# Mutations in a minibinder against the ribosomal processing protease Prp

The target was the ribosomal processing cysteine protease Prp from Eubacteriales.

Target sequence: MIQVNVEKKQGNYRKFSIDGHAEYAEAGQDIVCAAVSALVINTINSIEEFTEDAFTCDCKDGMIQNWEFTSGVSDKAALLMDALVLGLENIEKSYGTEYLTVEVNEE

Starting binder sequence: NHLRANVGIKITEEEYEEILDIILGMIDSTLEEIRKSGDKELLEVMEKFKAGAAEVILEAYNQ

Predicted structure:
Amino acid sequence: MIQVNVEKKQGNYRKFSIDGHAEYAEAGQDIVCAAVSALVINTINSIEEFTEDAFTCDCKDGMIQNWEFTSGVSDKAALLMDALVLGLENIEKSYGTEYLTVEVNEE
Amino acid sequence: NHLRANVGIKITEEEYEEILDIILGMIDSTLEEIRKSGDKELLEVMEKFKAGAAEVILEAYNQ
Repeated sequence: MIQVNVEKKQGNYRKFSIDGHAEYAEAGQDIVCAAVSALVINTINSIEEFTEDAFTCDCKDGMIQNWEFTSGVSDKAALLMDALVLGLENIEKSYGTEYLTVEVNEE
Repeated sequence: NHLRANVGIKITEEEYEEILDIILGMIDSTLEEIRKSGDKELLEVMEKFKAGAAEVILEAYNQ
């Protein structure tokens, strides 16, 4: 199971983490892992390319243990984060919560 | 550290099409809402996001 945790404060995105493996298929052939990775990679790259927002990432070996905005969140970054969350929720709906869960929490 | 687009996951043509339907369908719905709002800057950002998503999925398929 992949666990996605997204934290917001006063309605603004703050940080997210992604942990685990879907185990929908064997490693290296897992469509759920591929879909999650595509969305996450594209989102982080898009924030870097299209915004000046600052962040830190504990992002090693294809894992995101802690990704966090260190500045304010621009409208562009907020839209990109909304797209990430909606995309992950669509994957969760398509394959089931035994492979992917998405939690969005307000502090 | 920058995340790599290629994470060593190989997918079939059917899986590629399935991922595209799920991900690009959501993005297209978001694009329609932005078009109604008239916000051209956010529209450009989301169109580029869609192109990037398609590119990353294609890379996973072609490895």

All structures and binding outcomes described here were predictions, computed rather than measured.

## Trial 1: K48L

The mutation K48L, in helix 2 of the starting binder, was disfavored by the calculation. The lysine had rested against target F50, whereas the leucine variant could not be placed reliably on the target. Leucine is ordinarily a reasonable partner for an aromatic ring, so that contact did not explain the loss. The starting design remained the running best.

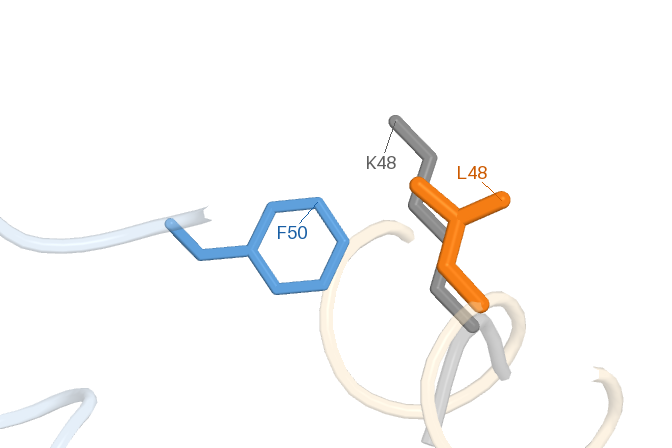
K48L beside target F50, with the old side chain in gray, the new one in orange and the target in blue. Only one of the repeated predictions is pictured each time, with dashes for its possible hydrogen bonds; some don't hold up in repeat predictions, and the text doesn't count them.

## Trial 2: E41V/F49L

The predicted effect of E41V/F49L, both in helix 2, was negative. Binder E41 had formed a salt bridge with target K76. Binder F49 had lain among target N42, T43, L80 and A83, with a backbone hydrogen bond to N42. The variant's binding mode was uncertain. Valine cannot form a salt bridge and leucine fills less space than phenylalanine, so either mutation could have been responsible. Neither was kept.

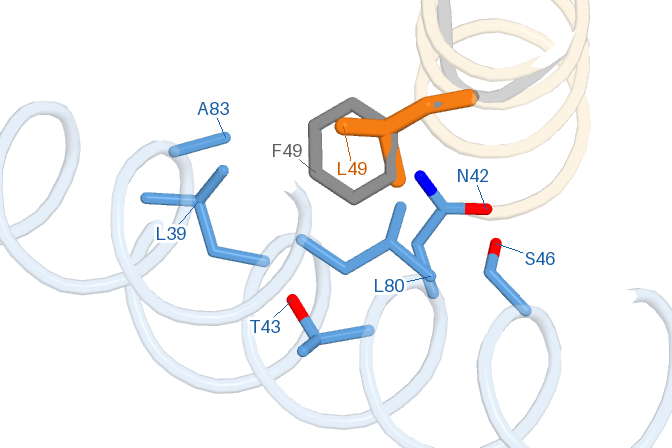
F49L, overlaid on the earlier design's pose, among target L39, N42, T43, S46, L80 and A83.

## Trial 3: K48Y

K48Y left the score essentially unchanged. The tyrosine retained the contact with target F50 and also reached target S46 and E49. Elsewhere, binder E44 met target F50, while binder L3 lost touch with target I41. The wider footprint at position 48 brought no net advantage, and lysine stayed.

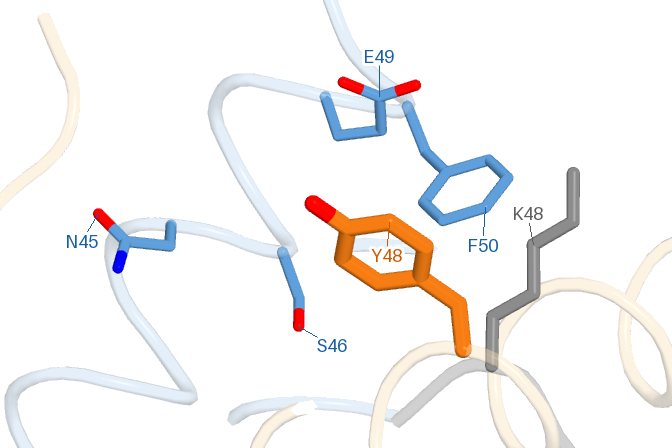
K48Y near target N45, S46, E49 and F50.

## Trial 4: I19K

With I19K in helix 1, the design was expected to be a weaker binder. The isoleucine had sat against target I31 and A35, and no dependable complex emerged with lysine. A charged group was probably a poor match for this nonpolar patch, where it would shed water without finding a partner. The mutation was dropped.

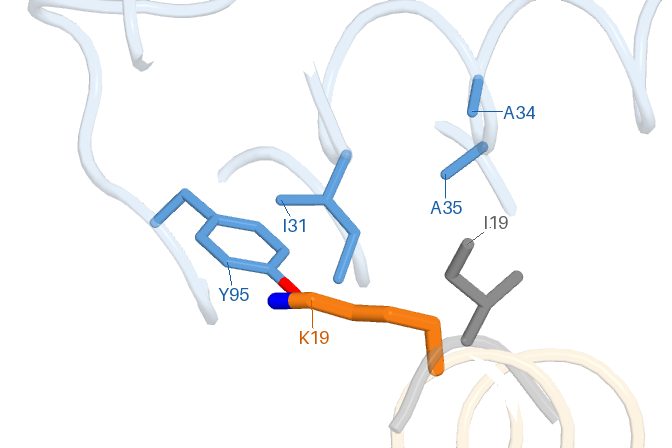
I19K, superimposed on the earlier design's pose, with target I31, A34, A35 and Y95.

## Trial 5: E18A/I22M

The helix 1 pair E18A/I22M was computed to be highly favorable. Binder E18 had contacted target I31 and Y95 and hydrogen-bonded to the latter, whereas alanine only grazed them. At position 22, methionine preserved the contacts with target I91 and Y95 but gave up target N90. Binder L42 also gained a contact with target D75.

These changes, mostly losses, did not readily explain so large a gain. Flexible methionine may have fitted the surface better, or removing the glutamate may have spared the cost of partly burying a charge. Neither mutation was tested alone, and both were carried into the new running best.

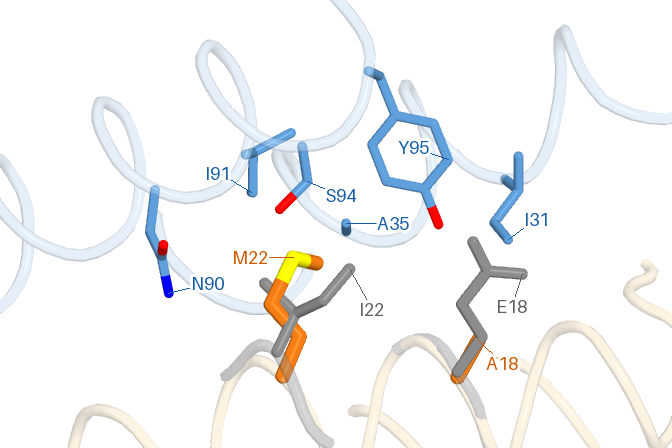
E18A/I22M with target I31, A35, N90, I91, S94 and Y95.

## Trial 6: V56W

V56W, in helix 2, was far inferior to the running best by the score. The valine had lain against target A38, and the tryptophan variant had no well-defined position on the target. A target alanine allows a binder helix to approach closely, which probably left too little room for an indole ring. Valine was retained.

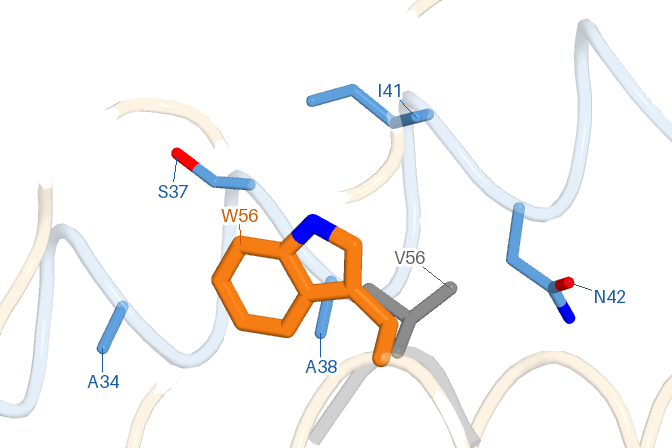
V56W facing target A34, S37, A38, I41 and N42.

## Trial 7: K48L

On the E18A/I22M background, the predicted effect of K48L was strongly negative. As in trial 1, the lysine had touched target F50, and the complex with leucine was too uncertain to reveal a cause. The running best was unchanged.

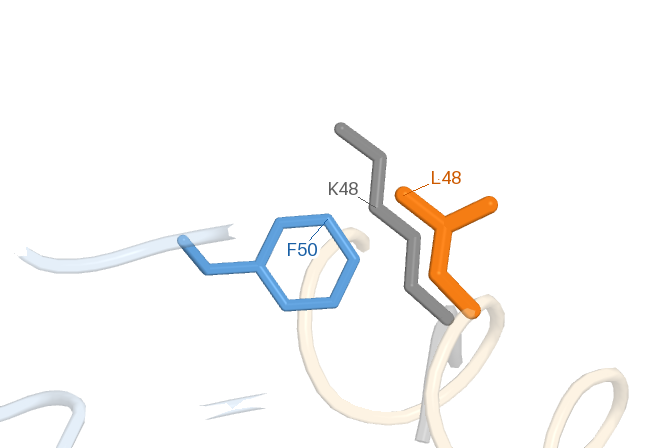
K48L next to target F50.

## Trial 8: I19V/K48L

I19V/K48L, which altered both helices, was strongly disfavored by the calculation. Binder V19 still met target I31 and A35, binder L48 still met target F50, and binder V7 gained a contact with target I41. The contacts therefore offered no clear explanation. The shorter valine may have filled its site less well, but K48L alone had already caused a large loss on this background, so I19V could not be blamed. Both were discarded.

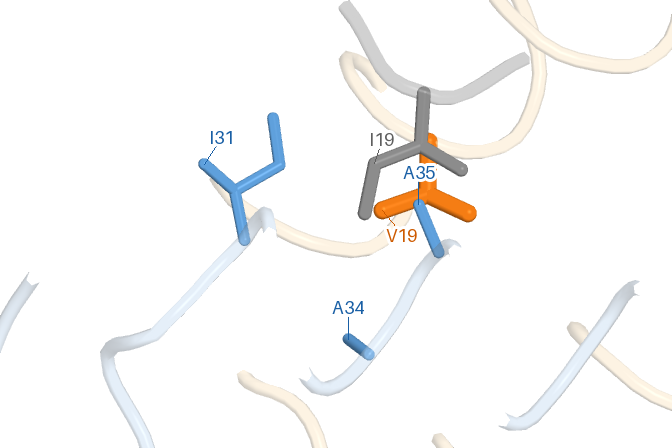
I19V against target I31, A34 and A35.

## Trial 9: I57V

I57V, in helix 2, was computed to be very unfavorable. Both isoleucine and valine made only glancing contact with target A38, so the interface did not account for the result. The isoleucine may instead have supported the binder's own fold, and it was left in place.

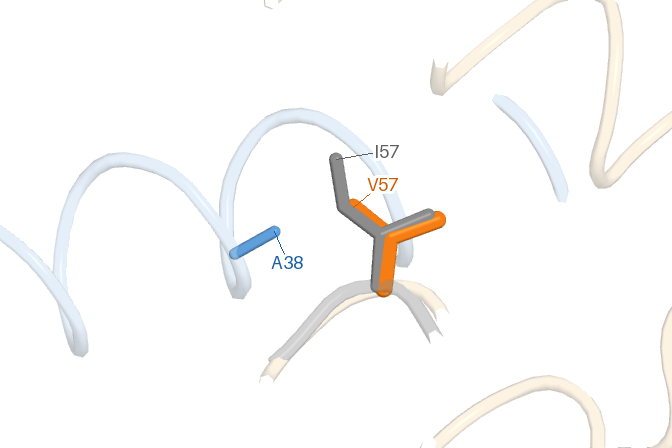
I57V near target A38.

## Trial 10: I9G/I57Y

Combining a loop mutation with one in helix 2, I9G/I57Y was expected to be a much weaker binder. Binder I9 had nestled against target D30, C33 and A34, while binder I57 had only brushed target A38. The variant gave no trustworthy complex. Glycine removed a nonpolar side chain and may have loosened the loop, and tyrosine added bulk at a position already sensitive to a small change. Their effects could not be separated, and neither was kept.

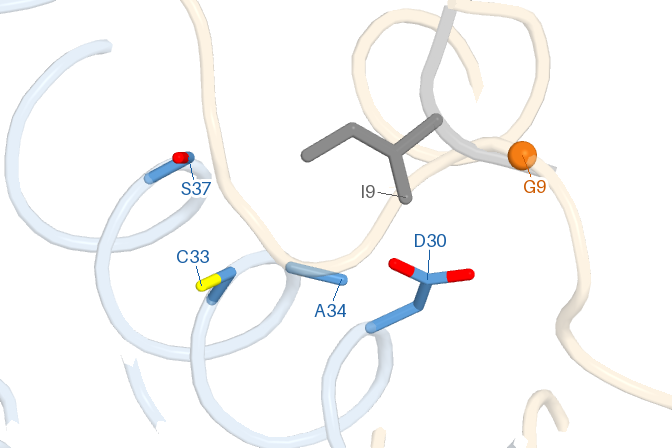
I9G, overlaid on the earlier design's pose, with target D30, C33, A34 and S37.

## Trial 11: F49Y

F49Y, in helix 2, was favored by the calculation. Tyrosine preserved the contacts with target N42, T43, L80 and A83, as well as the backbone hydrogen bond to N42, and it added a hydrogen bond to target T43. Binder I19 also gained a contact with target A34. The likely advantage was that the ring still filled its site while the new hydroxyl found a polar partner. F49Y joined E18A/I22M in the running best.

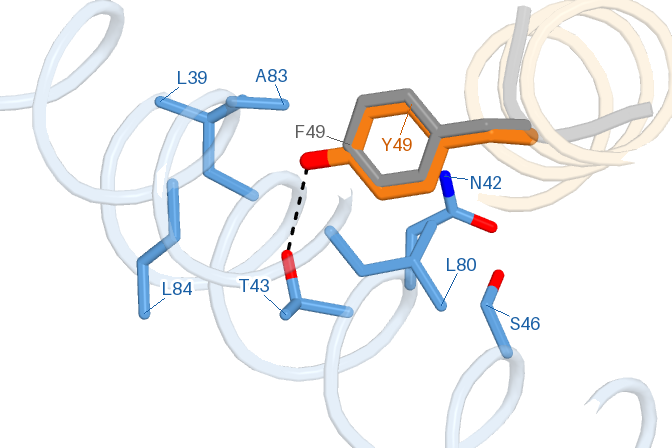
F49Y among target L39, N42, T43, S46, L80, A83 and L84.

## Trial 12: G52Y

The predicted effect of G52Y, in helix 2, was sharply negative. Glycine had scarcely reached target N42, whereas tyrosine lay against it. The added contact did not itself explain the loss, but a large side chain here may have hindered the close approach of binder Y49 and A53 to the same asparagine. Glycine stayed.

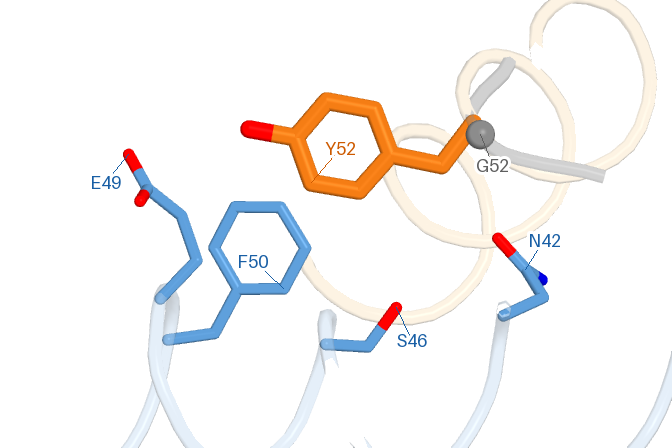
G52Y with target N42, S46, E49 and F50.

## Trial 13: A53S

By the score, the helix 2 mutation A53S was far inferior. Binder A53 had shared a backbone hydrogen bond with target N42, and the serine variant could not be positioned with confidence. Serine has the same backbone groups, so any effect on that bond was presumably indirect, perhaps through its lower helix propensity or a poorly accommodated hydroxyl. It was not carried forward.

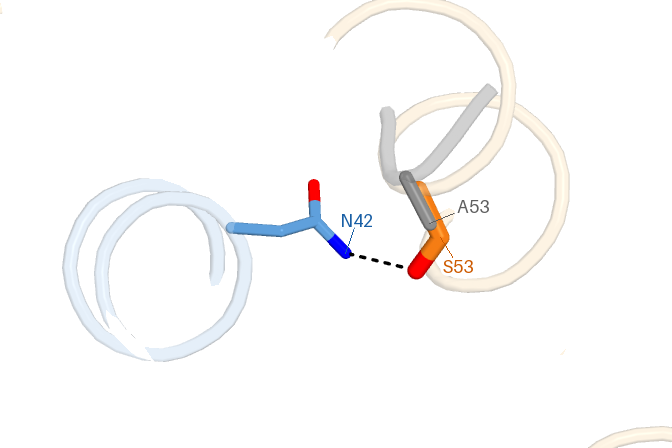
A53S beside target N42.

## Trial 14: N6V

N6V, in the binder's N-terminal loop, was computed to be roughly neutral. The asparagine had made no persistent contact with the target, while valine touched target S37. Meeting this small polar residue apparently added little, and the running best kept asparagine.

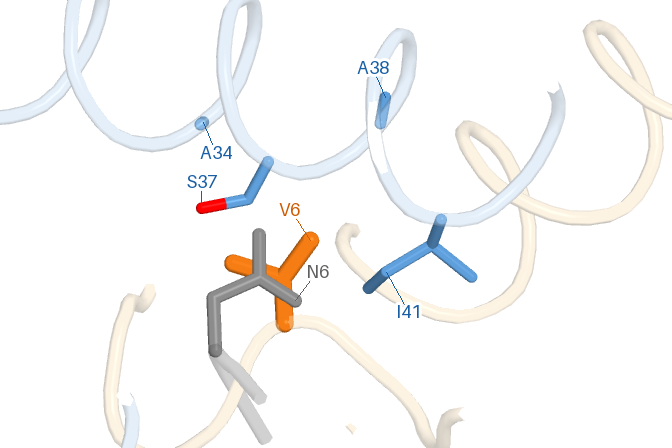
N6V near target A34, S37, A38 and I41.

## Trial 15: A60I

With A60I, near the end of helix 2, the design was expected to be a stronger binder. Alanine had lacked any consistent contact with the target, but isoleucine reached target S37 and A38. The larger nonpolar side chain probably bridged a gap, extending the surface that binder V56 provided one turn earlier. A60I was added to the running best.

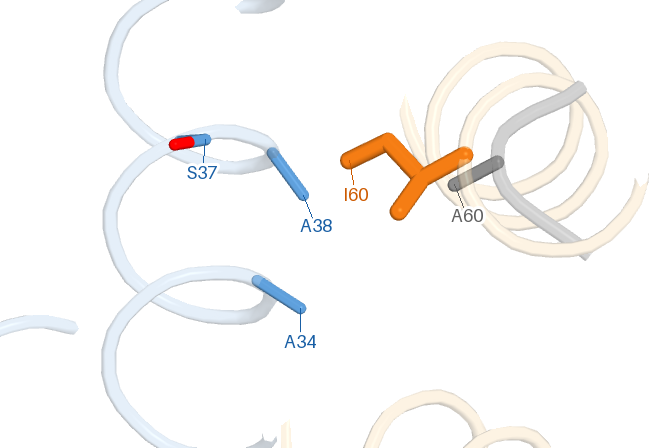
A60I facing target A34, S37 and A38.

## Trial 16: H2R

The loop mutation H2R was neither favored nor disfavored by the calculation. Histidine had contacted target N45 and hydrogen-bonded to target E49. Arginine kept only the N45 contact, and binder L3 lost its contact with target I41. These interactions may have contributed little, or their loss may have been offset. Histidine was retained.

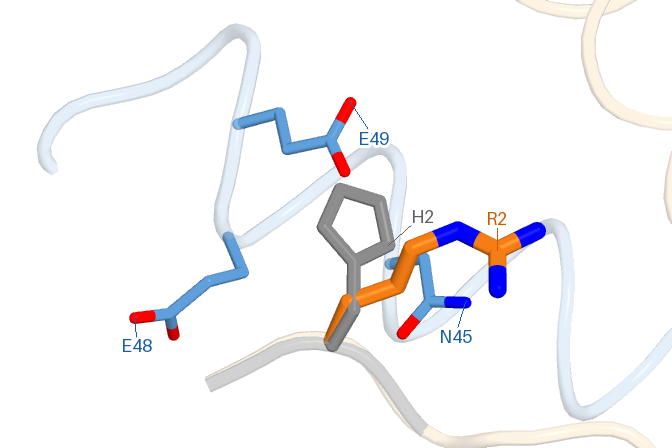
H2R with target N45, E48 and E49.

## Trial 17: K48L

In the running best that now included F49Y and A60I, the predicted effect of K48L was negligible. Leucine lay against target F50, as lysine had. The mutation had been unfavorable on earlier backgrounds, so improvements elsewhere may have made the complex more tolerant of it. It offered no gain and was not adopted.

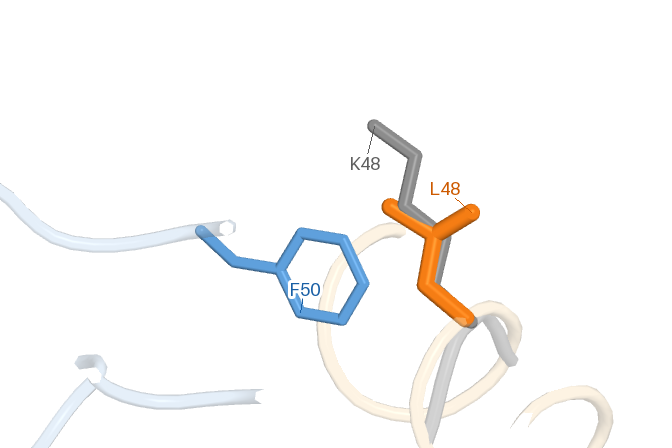
K48L alongside target F50.

## The resulting design: E18A/I22M/F49Y/A60I

The best design overall carried E18A/I22M/F49Y/A60I. It was far superior to the starting design by the score, and its interface was predicted with confidence.

Final binder sequence: NHLRANVGIKITEEEYEAILDMILGMIDSTLEEIRKSGDKELLEVMEKYKAGAAEVILEIYNQ

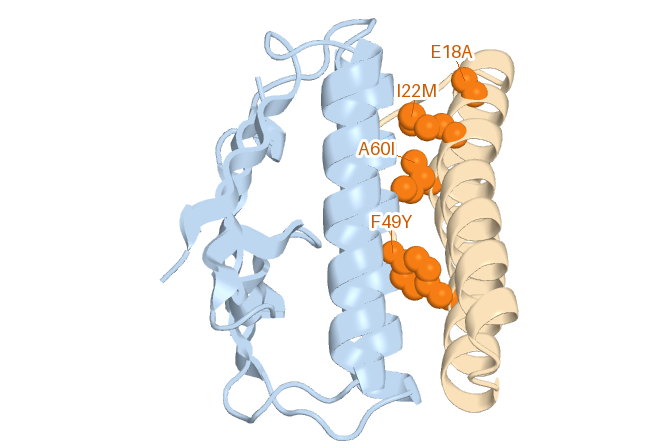
The whole final complex, with the target in pale blue, the binder in pale orange and the side chains changed by E18A/I22M/F49Y/A60I as orange spheres.

## What the predictions favored against Prp

The predictions favored a largely nonpolar face spread over two helices and a loop. In helix 1, binder I19 covered target I31, A34 and A35, and binder M22 met target I91 and Y95. Methionine there, together with a small, uncharged residue at binder position 18, gave the largest predicted gain. In the loop, binder I9 lay against target D30, C33 and A34.

In helix 2, the calculations preferred tyrosine at binder position 49, where an aromatic ring filled the site and a hydrogen bond reached target T43. Size preferences changed along this helix: glycine and alanine at binder positions 52 and 53 beside target N42, compact valine at 56, and isoleucine at 57 and 60. Binder L42, V45 and M46 covered the region around target L79 and L80, although they were never varied.

The predictions argued against lysine at binder position 19, large aromatic residues at 52 or 56, serine at 53 and valine at 57. E41V/F49L and I9G/I57Y were disfavored as pairs, and leucine at binder position 48 was neutral at best. New contacts alone did not ensure a gain. The favored single mutations either added a hydrogen bond while preserving the packing or extended a nonpolar side chain toward nearby target surface.